# Side-chain swaps in a minibinder against an Azospirillum hydrolase

The target is an SGNH/GDSL hydrolase family protein from Azospirillum.

Target sequence: MWSGAAAASALCPVPPGADSAAAGLTHSRAALAAGHPLTVVAMGSSSTEGVGATTITATYPAQLDAILEQRHAASAIQVLNKGIGGETAGANLVRFDKDVLAAKPDLVVWQVGTNDSFQKVPLDAFAATLRDGIARIRKTGADVILMNPQSFPGEAKVESYPAYASTVVALGRELDVPVLDRYRIMAWWLESRHFAADQVLSTDGLHLKDLSYRCLAEFVADMIDTPRVVSEKTAAR

Starting binder sequence: MRPVPSIAARLESSPLVRPGSTIFSKEDDELYYVFGQSEDGARFYLIRIDDDTDFDFDNLDEDDADFEYDLETGEAYDLRR

Computed backbone of the complex, before any changes:
Amino acid sequence: MWSGAAAASALCPVPPGADSAAAGLTHSRAALAAGHPLTVVAMGSSSTEGVGATTITATYPAQLDAILEQRHAASAIQVLNKGIGGETAGANLVRFDKDVLAAKPDLVVWQVGTNDSFQKVPLDAFAATLRDGIARIRKTGADVILMNPQSFPGEAKVESYPAYASTVVALGRELDVPVLDRYRIMAWWLESRHFAADQVLSTDGLHLKDLSYRCLAEFVADMIDTPRVVSEKTAAR
Amino acid sequence: MRPVPSIAARLESSPLVRPGSTIFSKEDDELYYVFGQSEDGARFYLIRIDDDTDFDFDNLDEDDADFEYDLETGEAYDLRR
Repeated sequence: MWSGAAAASALCPVPPGADSAAAGLTHSRAALAAGHPLTVVAMGSSSTEGVGATTITATYPAQLDAILEQRHAASAIQVLNKGIGGETAGANLVRFDKDVLAAKPDLVVWQVGTNDSFQKVPLDAFAATLRDGIARIRKTGADVILMNPQSFPGEAKVESYPAYASTVVALGRELDVPVLDRYRIMAWWLESRHFAADQVLSTDGLHLKDLSYRCLAEFVADMIDTPRVVSEKTAAR
Repeated sequence: MRPVPSIAARLESSPLVRPGSTIFSKEDDELYYVFGQSEDGARFYLIRIDDDTDFDFDNLDEDDADFEYDLETGEAYDLRR
């Protein structure tokens, strides 16, 4: 019969075999369980800033704030948007002290890789920048989620573009950092025709729009709220 | 000199575009990068991005531009010779 949870998740589908569960995030989850304040910094470039959204409230950080407030009424939620369009991971790192660490976040969601690919930042330099940023965030006790690049019809103009998306996933696996693999999700949306491109990409054919920003926010919120059971020990119980 | 209506249409539909922005034209099947703006603020300068381009993104100037967009008229022009 009807399941309310299944209907809600159907608005933002994910590929078969994927889910929104995430391991780790123990600092954030403990704060929410205790009803303590949660400060999230959304760091990144144009997808974080919200290029293509009709209003500020339709950007993914603003929608994430609203979703977490609704789900976690006992906690004071604040999601700070620190996206600046056009920036590489290296440009983000230059302003980490001012825009990320000074906010004393409980969680940083770091969206990267699109501009690194366009500007041909070497993959090993890209990976090294991510390692440095993750280490700086973790040194404060905060949790980290990485978000890799969007998929879009024009990505083939940069042959190496998928390598940046896969590098983020590989690094998250190596460092035990949860990754929102939006590259895989959005590629599947377009390939499987679950969405037409103009339902999820703005008129510039590159940036997201209100619906796809909502989906990013829902995926991040679900990662926070849905612990991944890690190990056969849990399955054996 | 040589109008490029496809670029003009993309920039008109992208209200947050500024230096540092990238756009994709589905009509042209091309990526464009807005790397600068004229001193009087009246024009954006663009280059095309593909695997064959070799740009020093930190040192672009108006002489490097492939295209310009006039913010007052809403027209874009191909500057390539």

Every structure and binding outcome here is a computed prediction, not a measurement.

## Variant 1: L31V

Leu31, on the binder's second strand, rests against target Phe118, Phe152 and Lys157. Does L31V gain or lose affinity relative to the starting design?

Prediction: It loses a great deal of modelled affinity, and the starting design is retained. No reliable bound arrangement emerges. Valine is also hydrophobic, but may be too short to reach both target rings.

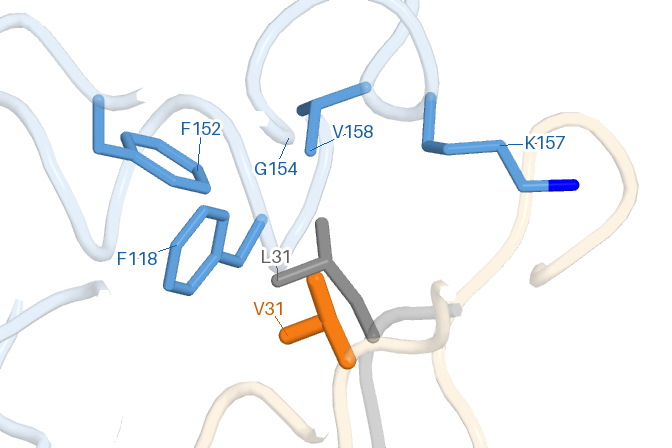
L31V near target Phe118, Phe152 and Lys157, with the old side chain gray, the new one orange and target residues blue. Throughout, dashed lines are the polar contacts of just the one model drawn; only those that persist from model to model count as bonds in the text.

## Variant 2: I23F

Ile23, on the binder's first strand, touches target Asp204. Is binding tighter or looser after I23F?

Prediction: Tighter in the model, making this the best design so far. Phe23 still touches Asp204, while binder Ser13 loses its backbone hydrogen bond to target Thr203. The ring may cover the target loop more fully, though the contacts offer no clear explanation.

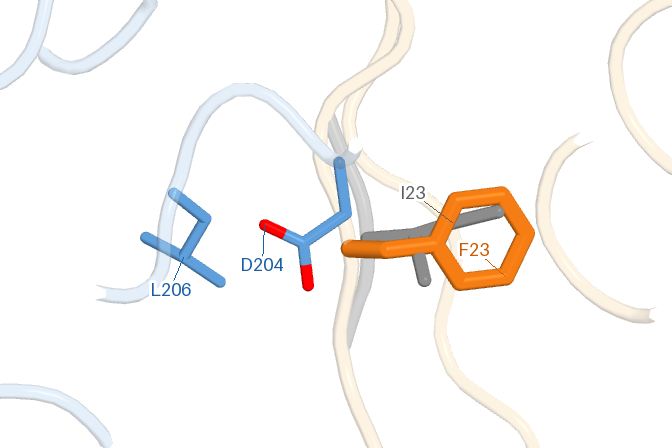
I23F beside target Asp204 and Leu206.

## Variant 3: F24S

On the binder's first strand, Phe24 lies against target Phe152, Gly154 and Gly205 and makes a backbone-to-backbone hydrogen bond with Asp204. What happens to binding with F24S?

Prediction: It is expected to fall sharply, so Phe24 stays. The model cannot place the binder with confidence. Small, polar serine probably leaves bare the surface that the ring covered.

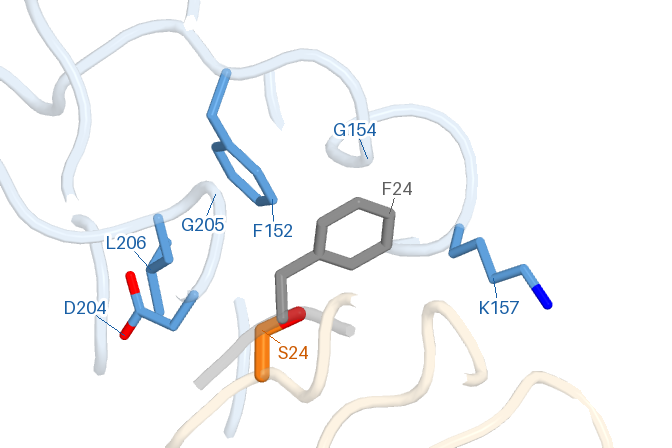
F24S among target Phe152, Gly154, Asp204 and Gly205.

## Variant 4: D50P

Asp50, in a binder loop, hydrogen-bonds through its backbone to target Lys120. Could D50P weaken the interaction?

Prediction: Yes, predicted binding is far weaker, and Asp50 is kept. No dependable complex emerges. Proline restricts backbone angles and may bend the loop away from the shape that receives Lys120.

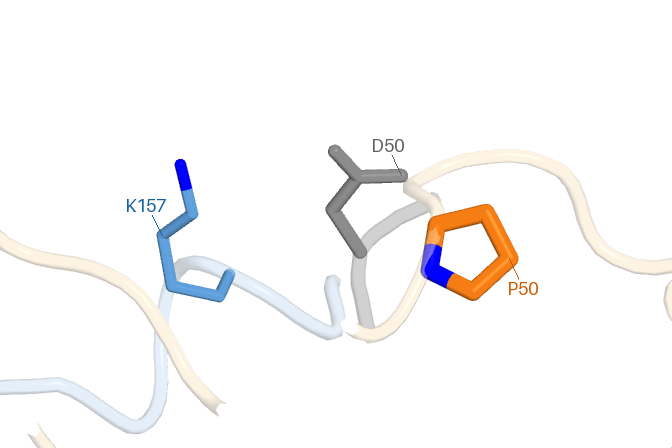
D50P overlaid on the earlier design's pose, with target Lys157.

## Variant 5: D29R and T53Y

Binder Asp29, on the second strand, and Thr53, in a loop, use their backbones to hydrogen-bond to target Lys157 and Lys120, respectively. Would D29R with T53Y leave binding unaffected?

Prediction: No, computed binding drops, and neither swap is kept. Tyr53 preserves its bond, but Arg29 only grazes target Pro153 and Lys157, and binder Asp51 loses its backbone bond to Lys157. Arginine may be repelled by that lysine, although the two swaps cannot be judged separately.

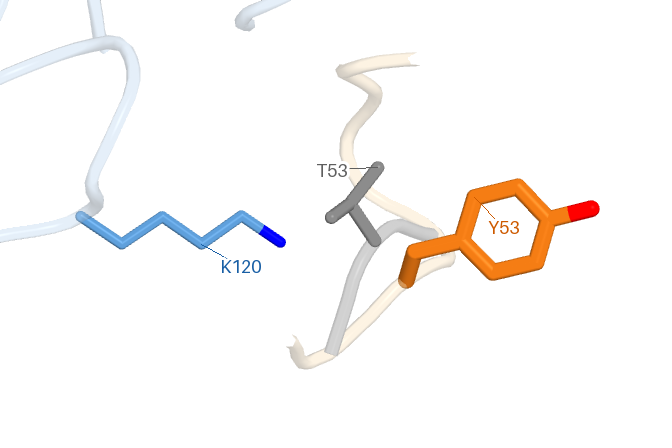
T53Y beside target Lys120.

## Variant 6: F24M

Binder Phe24 covers target Phe152, Gly154 and Gly205 while bonding to the backbone of Asp204. Does F24M raise, lower or preserve binding?

Prediction: It lowers predicted binding, so Phe24 remains. Met24 reaches Phe152 and Gly154 but loses Gly205 and the backbone bond. Binder Thr22, Phe23 and Leu31 also lose packing, while binder Arg10 gains a salt bridge to target Asp204 and binder Lys26 meets target Thr203. Flexible methionine seems only a partial substitute for a flat ring.

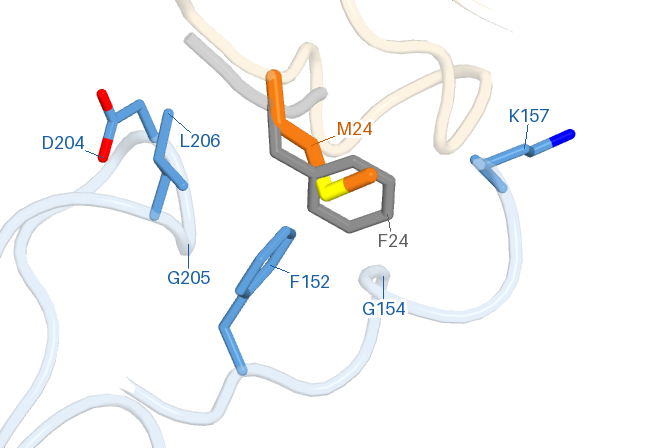
F24M with target Phe152, Gly154, Asp204 and Gly205.

## Variant 7: G20S

Gly20, on the binder's first strand, just brushes target Gly86. Does G20S gain or lose affinity against the best design so far?

Prediction: It loses modelled affinity and is set aside. Ser20 makes only glancing contact with target Gly85 and Gly86, and binder Asp51 no longer rests on target Val158. These small changes do not clearly explain the loss.

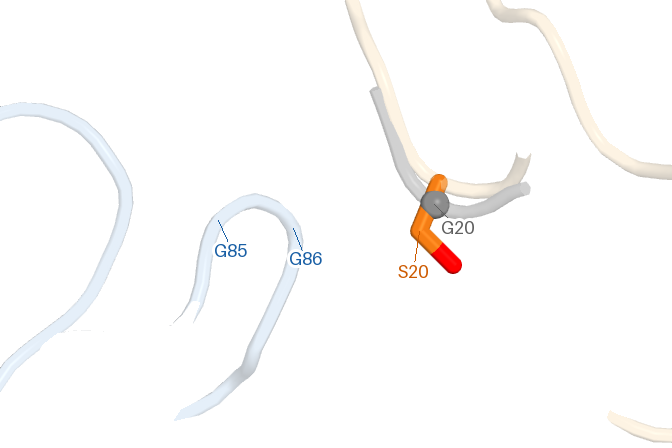
G20S next to target Gly85 and Gly86.

## Variant 8: F24E

F24E puts a carboxylate where the binder's ring meets target Phe152, Gly154 and Gly205. Is binding tighter or looser?

Prediction: Much looser in the model, and the swap is dropped. No convincing bound position is found. Burying a charge on this largely nonpolar patch, close to acidic target Asp204, is probably costly.

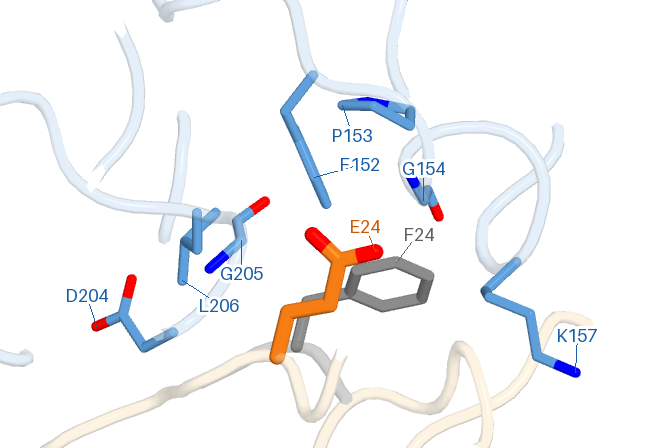
F24E superimposed on the earlier design's pose, near target Phe152, Gly154, Asp204 and Gly205.

## Variant 9: R10I

Arg10, in the binder's first helix, hydrogen-bonds to the backbone of target Thr203 and leans on Thr203 and Asp204. What happens to binding with R10I?

Prediction: It is expected to rise greatly, and this becomes the best design so far, with I23F carried along. Ile10 keeps only the packing against Asp204. A compact hydrophobic side chain may settle here at less cost than long, strongly hydrated arginine, though the contacts alone do not explain so large a gain.

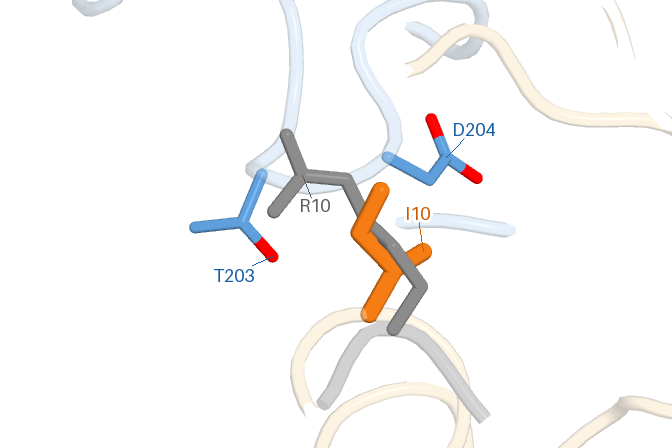
R10I beside target Thr203 and Asp204.

## Variant 10: L16D and S21F

Leu16, in a binder loop, touches target Val51, while Ser21, on the binder's first strand, has no lasting target contact. Could L16D with S21F weaken the interaction?

Prediction: Unlikely; the pair is predicted to strengthen it, and both swaps join the best design so far. Asp16 has no consistent partner, whereas Phe21 lies against target Val51, Asp204 and His207. The added aromatic packing is a plausible cause, but this variant alone cannot assign credit.

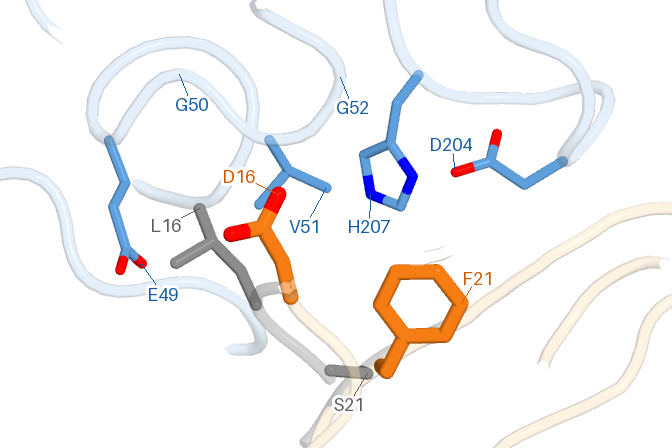
S21F and L16D near target Glu49, Val51, Asp204 and His207.

## Variant 11: F24N and D52F

Binder Phe24 now covers target Phe152, Pro153, Gly154 and Gly205 and retains its backbone bond to Asp204. Asp52, in a binder loop, skims target Lys120. Would F24N with D52F leave binding unaffected?

Prediction: No, computed binding drops steeply, and both swaps are discarded. Asn24 holds only Gly205 and the backbone bond, while Phe52 still skims Lys120. The binder shifts, and its residues 21, 29 and 31 lose contacts. Given the other swaps at position 24, losing that ring is the likelier cause.

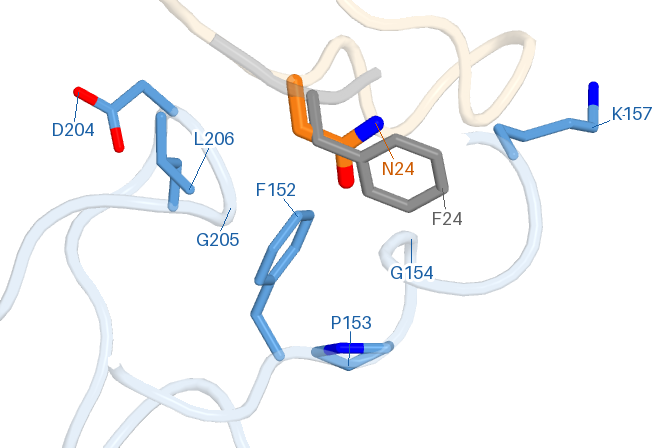
F24N among target Phe152, Pro153, Gly154, Asp204 and Gly205.

## Variant 12: L31F and F57M

Binder Leu31 sits against target Phe118, Phe152 and Lys157, and Phe57, in a binder loop, touches target Gln119. Does L31F with F57M raise, lower or preserve binding?

Prediction: It lowers predicted binding severely, so neither swap carries forward. The binder's placement becomes uncertain. A ring at position 31 may crowd the target's phenylalanines, but removing the ring at 57 could also contribute.

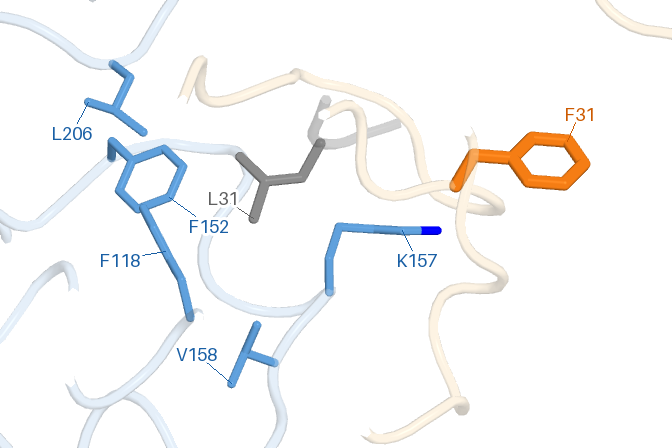
L31F overlaid on the earlier design's pose, with target Phe118, Phe152 and Lys157.

## Variant 13: S14N

Ser14, in a binder loop, makes marginal contact with target Asp204. Does S14N gain or lose affinity?

Prediction: Neither; modelled affinity is about the same, and Ser14 stays. Asn14 finds no stable partner, although binder Asp16 gains a hydrogen bond to the backbone of target Gly52. Position 14 appears peripheral enough to accept either polar residue.

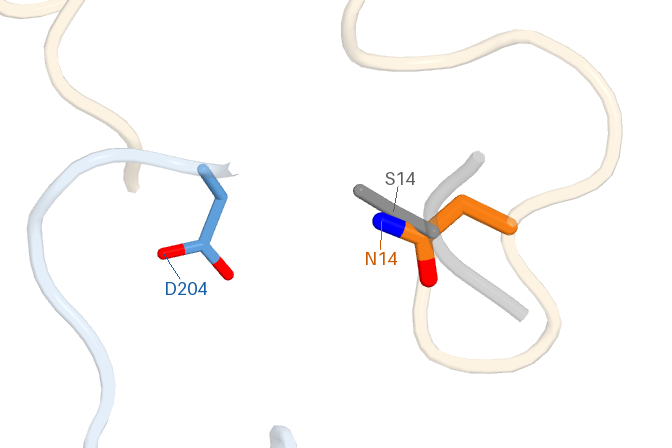
S14N near target Asp204.

## Variant 14: G20N

G20N adds an amide side chain where binder Gly20 lightly touches target Gly86. Is binding tighter or looser?

Prediction: Neither, really; computed binding is similar, and Gly20 is retained. Asn20 rests on Gly86 and hydrogen-bonds to its backbone, while binder Phe21 loses its packing against target Asp204. The gain and loss may cancel, and the new bond could explain why asparagine is tolerated better than serine.

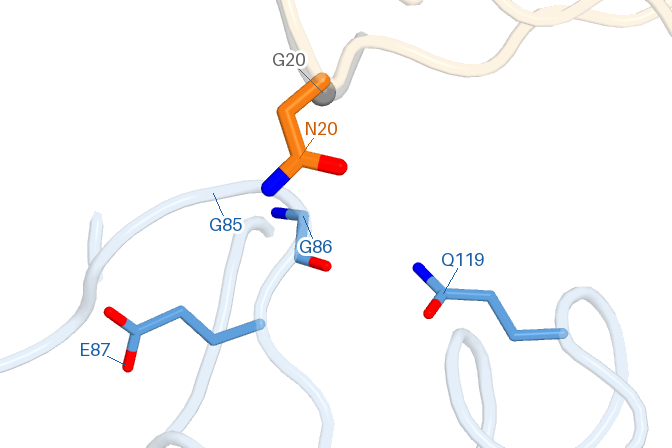
G20N with target Gly85, Gly86, Glu87 and Gln119.

## Variant 15: L31R

L31R introduces a positive charge where binder Leu31 meets target Phe118, Phe152 and Lys157. What happens to binding?

Prediction: It is expected to fall a long way, so Leu31 stays. The model settles on no trustworthy complex. Arginine is probably too long and polar for this hydrophobic site, and Lys157 may repel it.

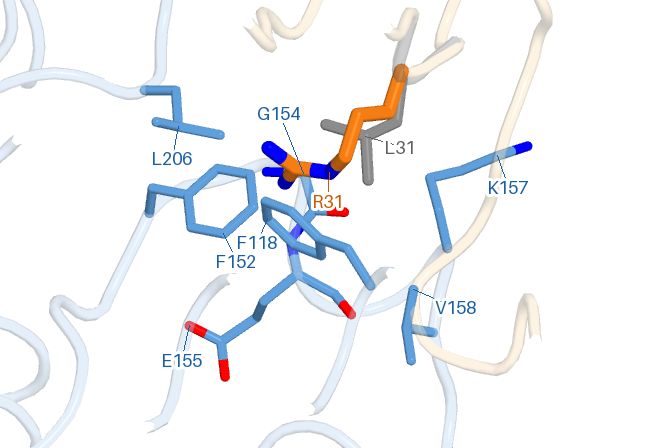
L31R placed on the earlier design's pose, near target Phe118, Phe152 and Lys157.

## Variant 16: D16L

Binder Asp16 has no persistent target contact. Could D16L, which restores the starting leucine while leaving Phe21 in place, weaken the interaction?

Prediction: Unlikely; predicted binding stays similar, and Asp16 remains. Leu16 touches target Glu49 and Val51 without evident benefit. Since either residue serves at position 16, the gain in variant 10 most likely comes from S21F.

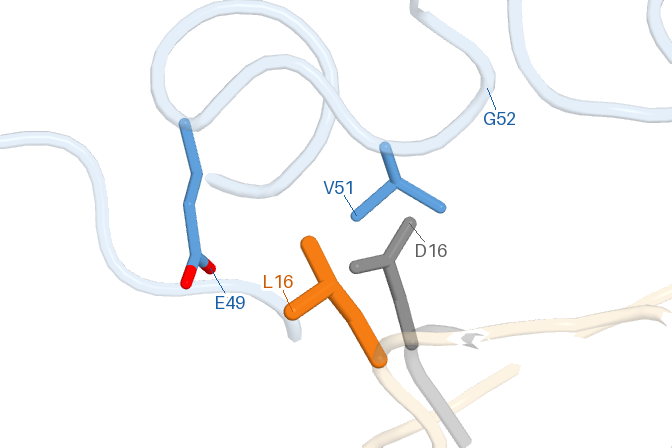
D16L beside target Glu49, Val51 and Gly52.

## Variant 17: A8S and F21S

Ala8, in the binder's first helix, has no regular target partner, while binder Phe21 contacts target Val51, Asp204 and His207. Would A8S with F21S leave binding unaffected?

Prediction: No, modelled binding drops, and the pair is not kept. Neither serine holds a target contact. Loss of the ring is the probable cause, in line with variants 10 and 16, though an effect of A8S cannot be excluded.

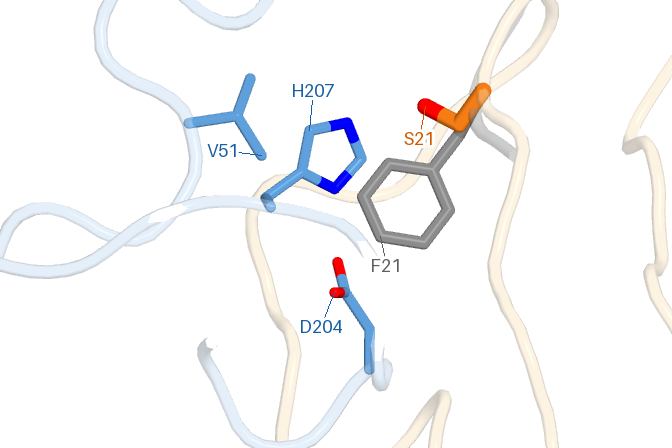
F21S with target Val51, Asp204 and His207.

## The overall best design

Variant 10 is the overall best. It carries R10I, L16D, S21F and I23F and is predicted to bind far better than the start.

Final sequence: MRPVPSIAAILESSPDVRPGFTFFSKEDDELYYVFGQSEDGARFYLIRIDDDTDFDFDNLDEDDADFEYDLETGEAYDLRR

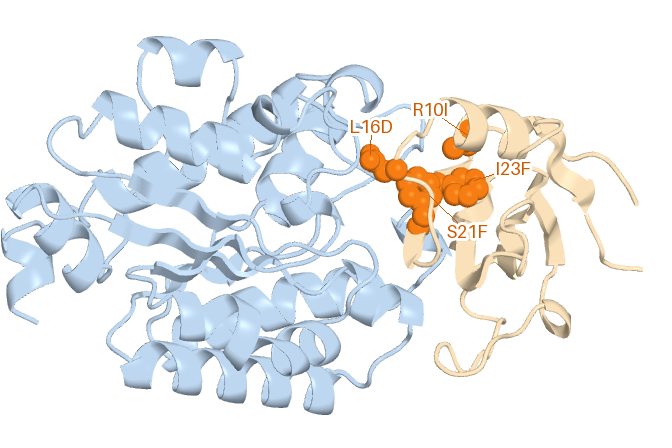
The whole final complex, with the target pale blue, the binder pale orange and side chains that differ from the start as orange spheres.

## What this target wants from a binder

The predictions favor hydrophobic cover around the target loop from Thr203 to His207: isoleucine at binder position 10 and phenylalanines at 21, 23 and 24. Phe24 also reaches target Phe152 through Gly154, and it outperforms every replacement tried, with methionine costing least. Binder position 31 favors leucine against target Phe118 and Phe152.

Polar contacts surround this core in the final model. Binder Arg18 and Glu30 form salt bridges with target Glu49 and Lys157, respectively, though neither is tested by a swap. The binder backbone at 50, 51 and 53 holds target Lys120, and at 29 and 51 it holds target Lys157. Binder positions 14 and 16 tolerate the alternatives tried, and 20 accepts glycine or asparagine.

The predictions argue against polar or charged residues at binder position 24, valine or arginine at 31, proline at 50 and serine at 20 or 21. They also disfavor the pairs D29R with T53Y and L31F with F57M.